# Substitutions in a nanobody against a bacterial N-acetyltransferase domain-containing protein

The target, a bacterial N-acetyltransferase domain-containing protein: MEIIRSCQTSDLAGLLELYAELRPHDATLPGPQAMECWQQLLNSPHTEIIVAEIDGRLASTCQLGLVPTLTNGGQPFGIIEHVVTSAPYRRQGLSRKVIEKALSLAWEMGCYKVMLLSGENRPEAHQLYEKIGFQSGIERGFVIKKPINSDPG

The starting nanobody, numbered sequentially along its chain: EVQLVESGGGVVQPGGSLRLSCAASGFTGDILTMHWYRQAAGIERELIARIISDGRPEYVDSVKGRFTISRDNSENTMYLQMNSLRAEDTGLYYCAALIKNDETLSNEYYWGQGTLVTVSS

Predicted starting complex, target first:
Amino acid sequence: MEIIRSCQTSDLAGLLELYAELRPHDATLPGPQAMECWQQLLNSPHTEIIVAEIDGRLASTCQLGLVPTLTNGGQPFGIIEHVVTSAPYRRQGLSRKVIEKALSLAWEMGCYKVMLLSGENRPEAHQLYEKIGFQSGIERGFVIKKPINSDPG
Amino acid sequence: EVQLVESGGGVVQPGGSLRLSCAASGFTGDILTMHWYRQAAGIERELIARIISDGRPEYVDSVKGRFTISRDNSENTMYLQMNSLRAEDTGLYYCAALIKNDETLSNEYYWGQGTLVTVSS
């Protein structure tokens, strides 16, 4: 049974597995810190996590962030990040379904636009986003990352 | 501290078999899910198989029918039986586990260091 829905408190374990697949080089997030981050996400009015559940297992997800603004009539804009479908569940249209649910929610919450960034070497992802209705090439993305340094321990 | 230690990697001819092990230690509580990832040269490590606490395995298509994942909860050890090995199975094999820590009552995701499998004639 397939369910596309907003995340629930009980979804943390399944989300950790999906995010490990998405970011296999991240350091382990200690359990108490994971719980603090999770509580912040669950309580935030500006964050929604959409999941696809297949027979009780989380198979796909994306995260929607809302950014309030004083422009565009005070309508917020949205950002989608952390799109991942677990390898055993790929090619079943789940990424499209979670993204479309996130867009529906963004429009209900009054967003005037939703944007995302995708790596240059992701042609299948680019095709998916275009099929959903995202336009590429209308803006130029710029990314700066915090410089890498050794943790002092 | 939590440790996952892989073993059983080596050099094998095409068509051969290997059995990988992953032993988990340094925690109190339950291992909820155990995973095998594979990293071939020049690509990111990718999930190939996992086994959840009820013993149900899941596989990607490229290994289904050739690889068998299993776990021994009394030993906190997971195994990957790899049969009918092919050259494209060459790579580093990483164990990963989601652990519910009894002391913190929270979930923690850990990685092993990897074991090398080389399939060549």

All structures and changes in binding described here were computed, and none was measured.

## Trial 1: tryptophan in place of Glu58

Tryptophan in place of Glu58, in CDR2, was predicted to hurt binding badly. The glutamate had formed a salt bridge with target Arg57, hydrogen-bonded to Tyr89 and rested against Pro88. The variant could not be placed reliably, probably because a bulky neutral ring cannot replace that charge pairing.

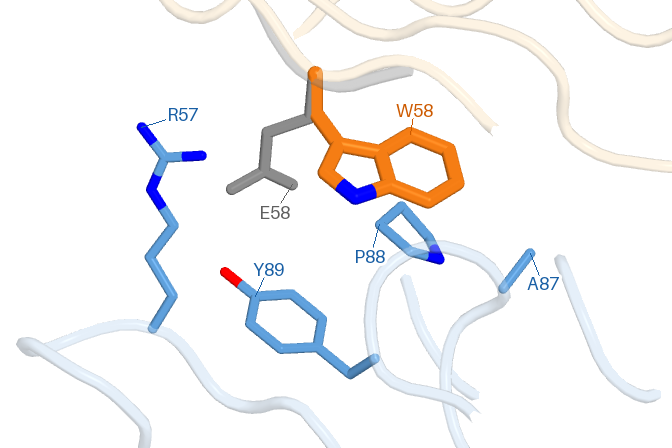
Tryptophan (orange) in place of Glu58 (gray), overlaid on the earlier pose, with target Arg57, Pro88 and Tyr89 in blue. Throughout, dashed lines are the polar contacts of just the one model drawn; only those that persist from model to model count as bonds in the text.

## Trial 2: aspartate in place of Glu108

For aspartate in place of Glu108, in CDR3, the computed consequence was a large loss in complex formation. Glu108 had hydrogen-bonded to the backbone of target Gly31, and no dependable pose emerged without it. Aspartate keeps the charge but is one carbon shorter, so reach may have mattered.

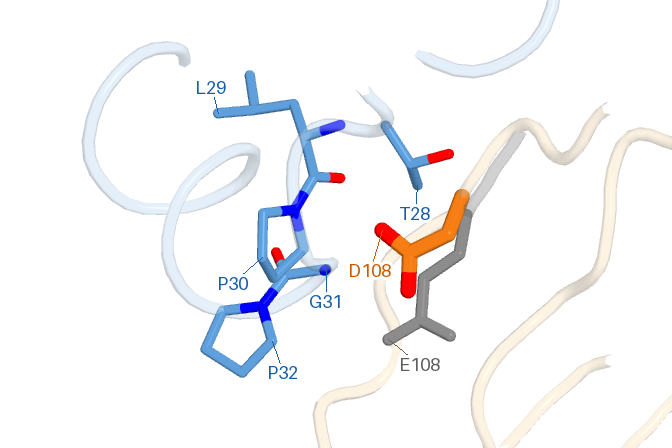
Aspartate in place of Glu108, overlaid on the earlier pose beside target Thr28 through Pro32.

## Trial 3: tryptophan in place of Arg56

Predicted affinity fell sharply with tryptophan in place of Arg56. This CDR2 arginine had lain against target Arg57 despite their like charges. Tryptophan removed the repulsion but left the binding mode uncertain, perhaps because its rigid ring fitted poorly.

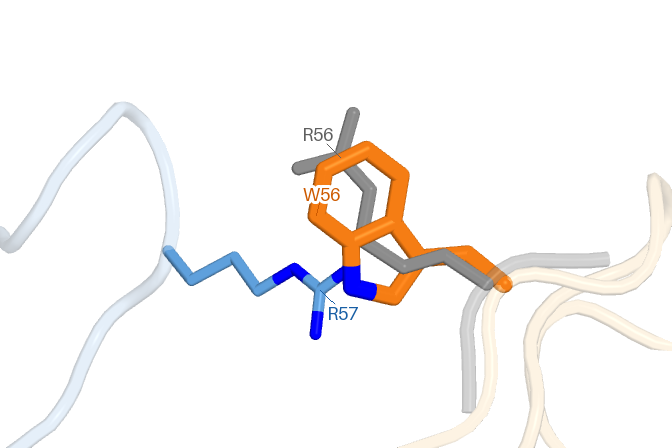
Tryptophan in place of Arg56, overlaid on the earlier pose beside target Arg57.

## Trial 4: tyrosine in place of Leu98

Placed in the incumbent, which was still the starting design, tyrosine in place of Leu98 was modelled as very unfavorable to binding. The CDR3 leucine had nestled against a target helix at Ala13, Leu16 and Glu17. The variant had no convincing pose, suggesting too little room for a ring.

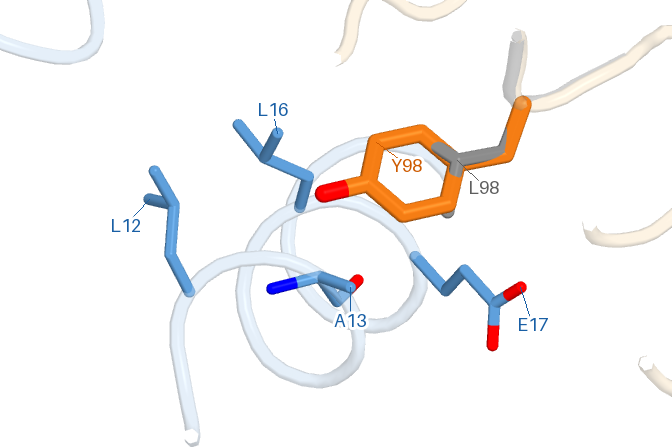
Tyrosine in place of Leu98, overlaid on the earlier pose near target Ala13, Leu16 and Glu17.

## Trial 5: arginine in place of Tyr110

Arginine in place of Tyr110, in CDR3, was predicted to help binding, and this variant became the incumbent. Both side chains leaned on target Thr28. Meanwhile, binder Glu108 lost its hydrogen bond to target Gly31, and the backbone of binder Tyr109 lost its bond to Thr28. These contacts did not explain the gain.

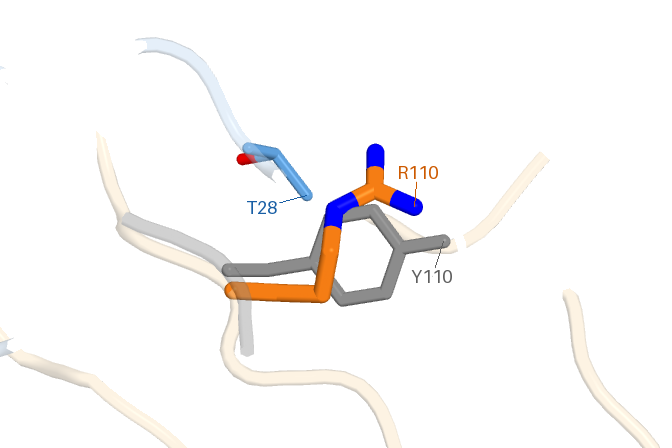
Arginine in place of Tyr110, beside target Thr28.

## Trial 6: aspartate in place of His35

Aspartate in place of His35, in CDR1, brought a large computed loss in binding. The histidine had touched target Glu17, and the variant gave no trustworthy pose. Setting one carboxylate beside another probably caused repulsion.

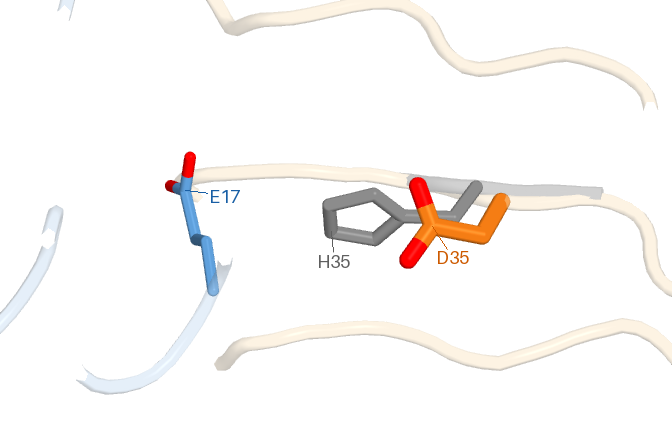
Aspartate in place of His35, beside target Glu17.

## Trial 7: tyrosine in place of Thr33

Predicted affinity dropped steeply with tyrosine in place of Thr33. This CDR1 threonine had sat against target Glu17 and hydrogen-bonded to it. Tyrosine carries its hydroxyl much farther out, which may be why the complex could no longer be modelled with confidence.

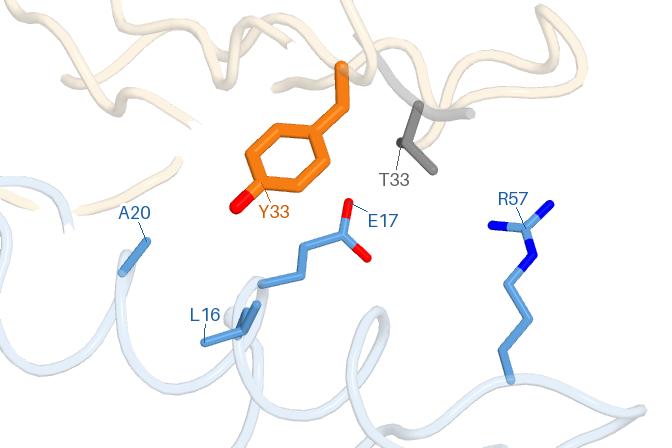
Tyrosine in place of Thr33, with target Leu16, Glu17, Ala20 and Arg57.

## Trial 8: leucine in place of Thr104

In the incumbent, leucine in place of Thr104 was computed to be unfavorable to binding. Either CDR3 side chain met target Pro32. The variant even gained hydrogen bonds from binder Ser106 and Glu108 to the target's Gly31 backbone, and from the binder's Tyr109 backbone to target Thr28, leaving the loss unexplained.

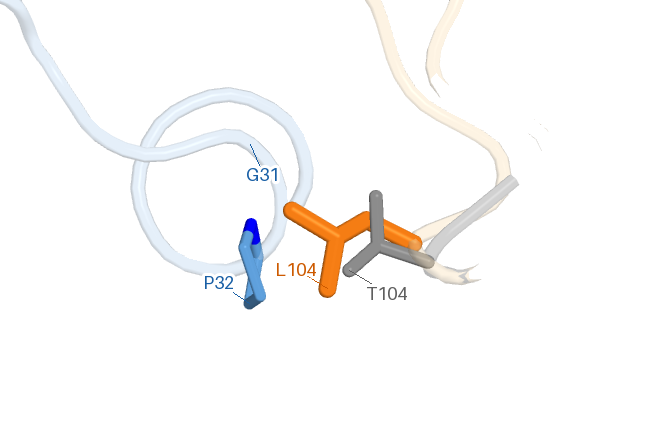
Leucine in place of Thr104, near target Gly31 and Pro32.

## Trial 9: aspartate in place of Tyr109

Aspartate in place of Tyr109, in CDR3, was predicted to hurt binding severely. The ring had covered target Glu17 and Ala20, and the variant found no reliable pose. Lost packing and a new negative charge near Glu17 were both plausible causes.

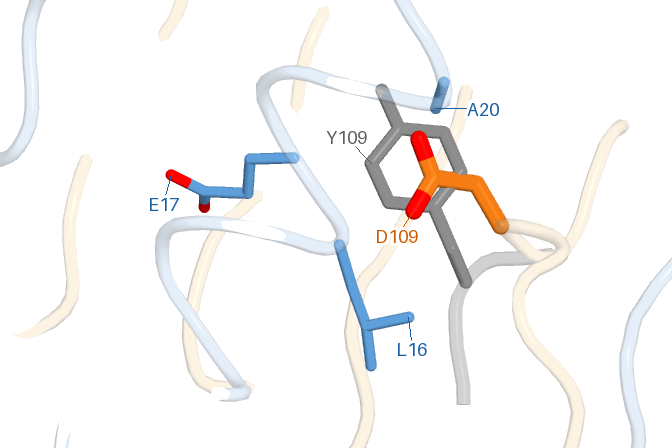
Aspartate in place of Tyr109, overlaid on the earlier pose near target Leu16, Glu17 and Ala20.

## Trial 10: asparagine in place of Tyr109

With asparagine in place of Tyr109, the modelled result was another large loss in complex formation. Contact with target Glu17 and Ala20 again gave way to an uncertain pose. Because asparagine is neutral, the missing ring looked like the problem common to both substitutions.

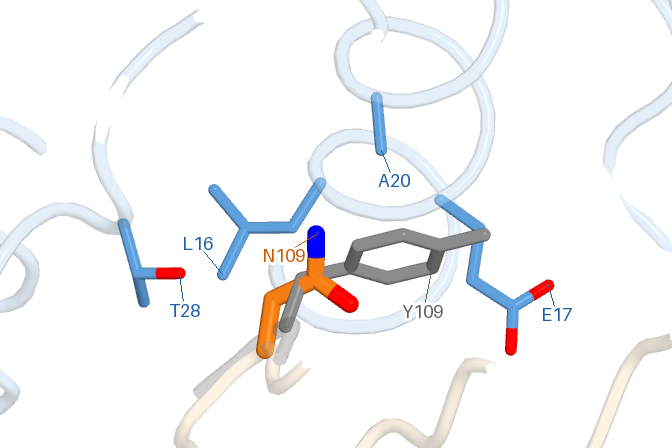
Asparagine in place of Tyr109, with target Glu17, Ala20 and Thr28.

## Trial 11: glutamate in place of Ser106

Predicted affinity went far down with glutamate in place of Ser106, in CDR3. Serine had touched target Gly31. Glutamate also reached Pro32, while binder Thr104 lost its own contact with that proline, suggesting that the longer side chain displaced its neighbor.

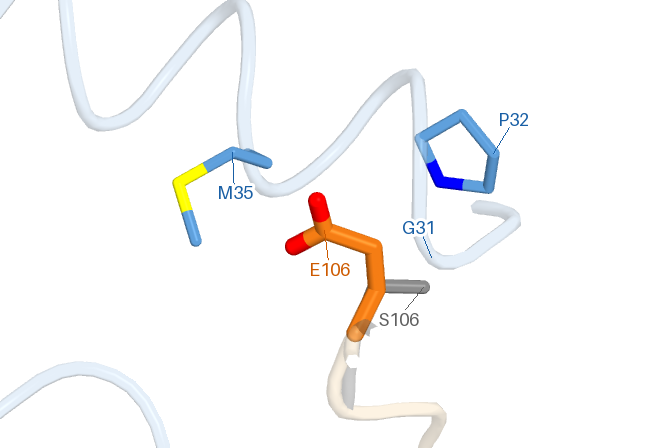
Glutamate in place of Ser106, near target Gly31, Pro32 and Met35.

## Trial 12: arginine in place of His35

Arginine in place of His35 was modelled as highly unfavorable to the incumbent's binding. A positive charge might have suited target Glu17, which the histidine had contacted, but no credible pose resulted. Since aspartate had also fared badly, fit probably counted for more than charge here.

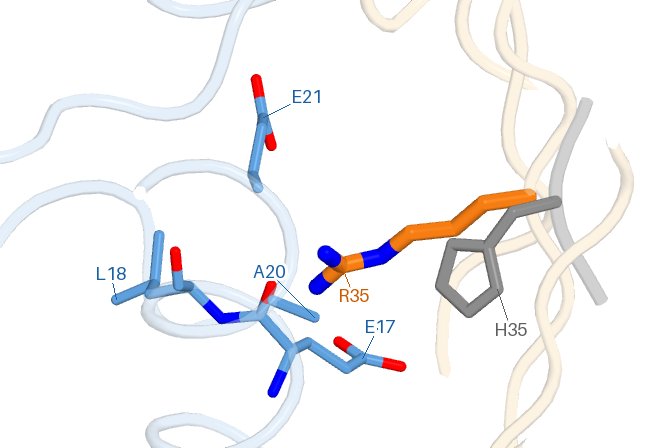
Arginine in place of His35, overlaid on the earlier pose near target Glu17 and Glu21.

## Trial 13: phenylalanine in place of Asn107

Phenylalanine in place of Asn107, in CDR3, was predicted to help binding and joined Arg110 in the incumbent. Asparagine had only grazed the target, whereas the ring settled against target Leu12 and Ala13. Covering this nonpolar patch probably helped, although binder Arg50 also gained a salt bridge with target Glu21.

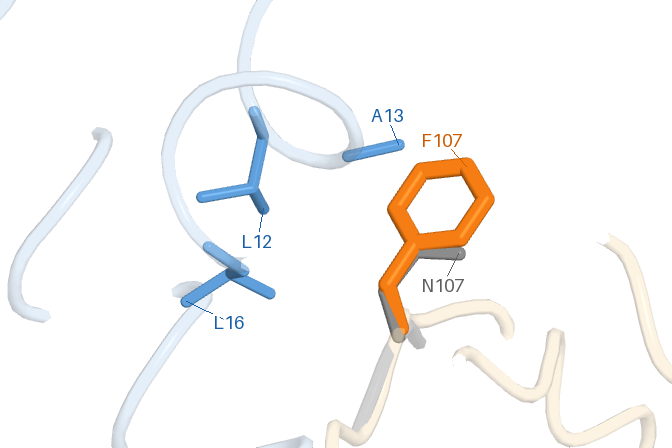
Phenylalanine in place of Asn107, with target Leu12, Ala13 and Leu16.

## Trial 14: asparagine in place of Leu98

The computed effect of asparagine in place of Leu98 was a loss in binding. Asparagine hydrogen-bonded to target Glu17 and the Ala13 backbone, and binder Arg50 gained a salt bridge to Glu17. However, leucine's packing against target Ala13 and Leu16 disappeared. Polar groups must shed water to pair up, so the new bonds may not have repaid that loss.

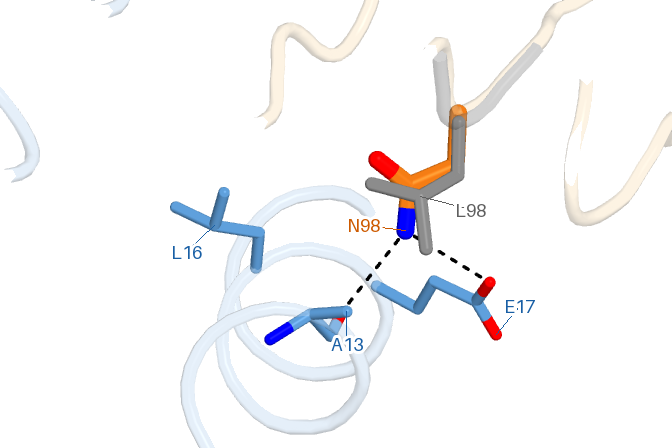
Asparagine in place of Leu98, with target Ala13, Leu16 and Glu17.

## Trial 15: glutamate in place of Arg56

Predicted affinity went down with glutamate in place of Arg56. Reversing the charge removed the repulsion with target Arg57, but glutamate made no lasting target contact. Binder Arg50 also lost its salt bridge to target Glu21, which may have contributed.

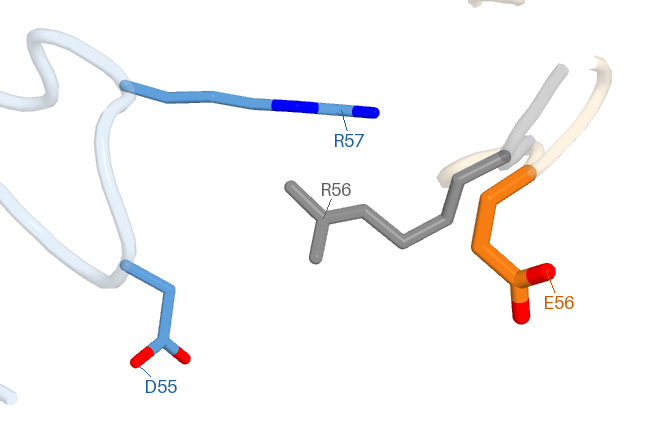
Glutamate in place of Arg56, near target Asp55 and Arg57.

## Trial 16: phenylalanine in place of Tyr109

Added to the incumbent, phenylalanine in place of Tyr109 was computed to favor binding and was carried forward. The ring still lay on target Glu17 and Ala20, consistent with the aromatic surface being what mattered. The contacts did not show why removing the hydroxyl helped.

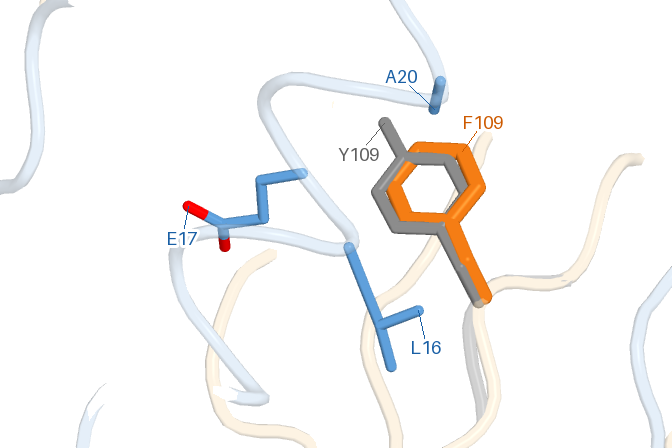
Phenylalanine in place of Tyr109, with target Leu16, Glu17 and Ala20.

## Trial 17: alanine in place of Phe107

Alanine in place of Phe107 was predicted to hurt binding. It kept contact with target Ala13 but no longer reached Leu12. Together with the original asparagine, this suggested that the position needed size as well as nonpolar character.

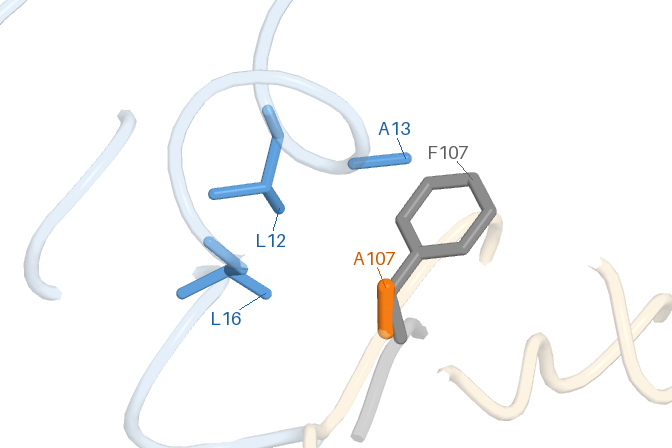
Alanine in place of Phe107, with target Leu12, Ala13 and Leu16.

## Trial 18: arginine in place of Ser106

Arginine in place of Ser106 produced a modelled loss in binding. In this incumbent, serine hydrogen-bonded to the target's Gly31 backbone and touched Gly31 and Met35. Arginine gave up the bond and Met35, and took over target Pro32 from binder Thr104. As with glutamate, crowding seemed likely, and a new contact between binder Glu44 and target His25 did not compensate.

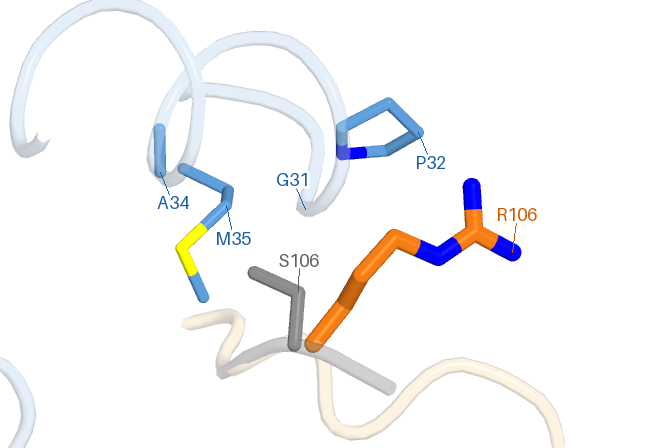
Arginine in place of Ser106, near target Gly31, Pro32 and Met35.

## The best design and what this target wants

The best design carried Phe107, Phe109 and Arg110, and was predicted to bind far better than the start, with a confidently modelled interface.

Its sequence: EVQLVESGGGVVQPGGSLRLSCAASGFTGDILTMHWYRQAAGIERELIARIISDGRPEYVDSVKGRFTISRDNSENTMYLQMNSLRAEDTGLYYCAALIKNDETLSFEFRWGQGTLVTVSS

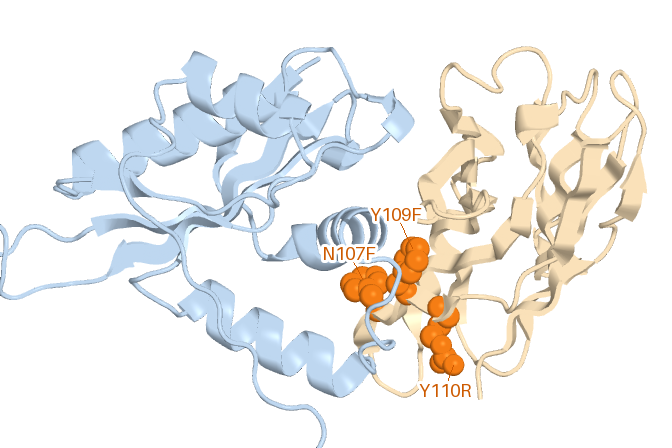
The whole final complex, with the target pale blue, the binder pale orange and side chains that differ from the start as orange spheres.

The predictions favored nonpolar side chains along the target helix from Leu12 to Ala20: leucine at binder position 98 and phenylalanine at 107 and 109. Around target Glu17, they preferred binder Thr33 and His35 to the replacements tried. Along target Thr28 to Pro32, they favored the binder's small Thr104 and Ser106, the full length of Glu108, and Arg110.

Binder Glu58 supplied a negative charge for target Arg57 and a hydrogen bond to Tyr89. Salt bridges from binder Arg50 to target Glu21 and from binder Asp61 to target Arg91 also featured, as did packing by framework Tyr37, Leu47 and Trp111, though those positions were never varied.

The predictions argued against large aromatic rings at binder positions 33, 56, 58 and 98, long charged side chains at 106, and polar replacements for the packing at 98 and 109. Neither extra hydrogen bonds nor an apparently complementary charge was enough to ensure better predicted binding.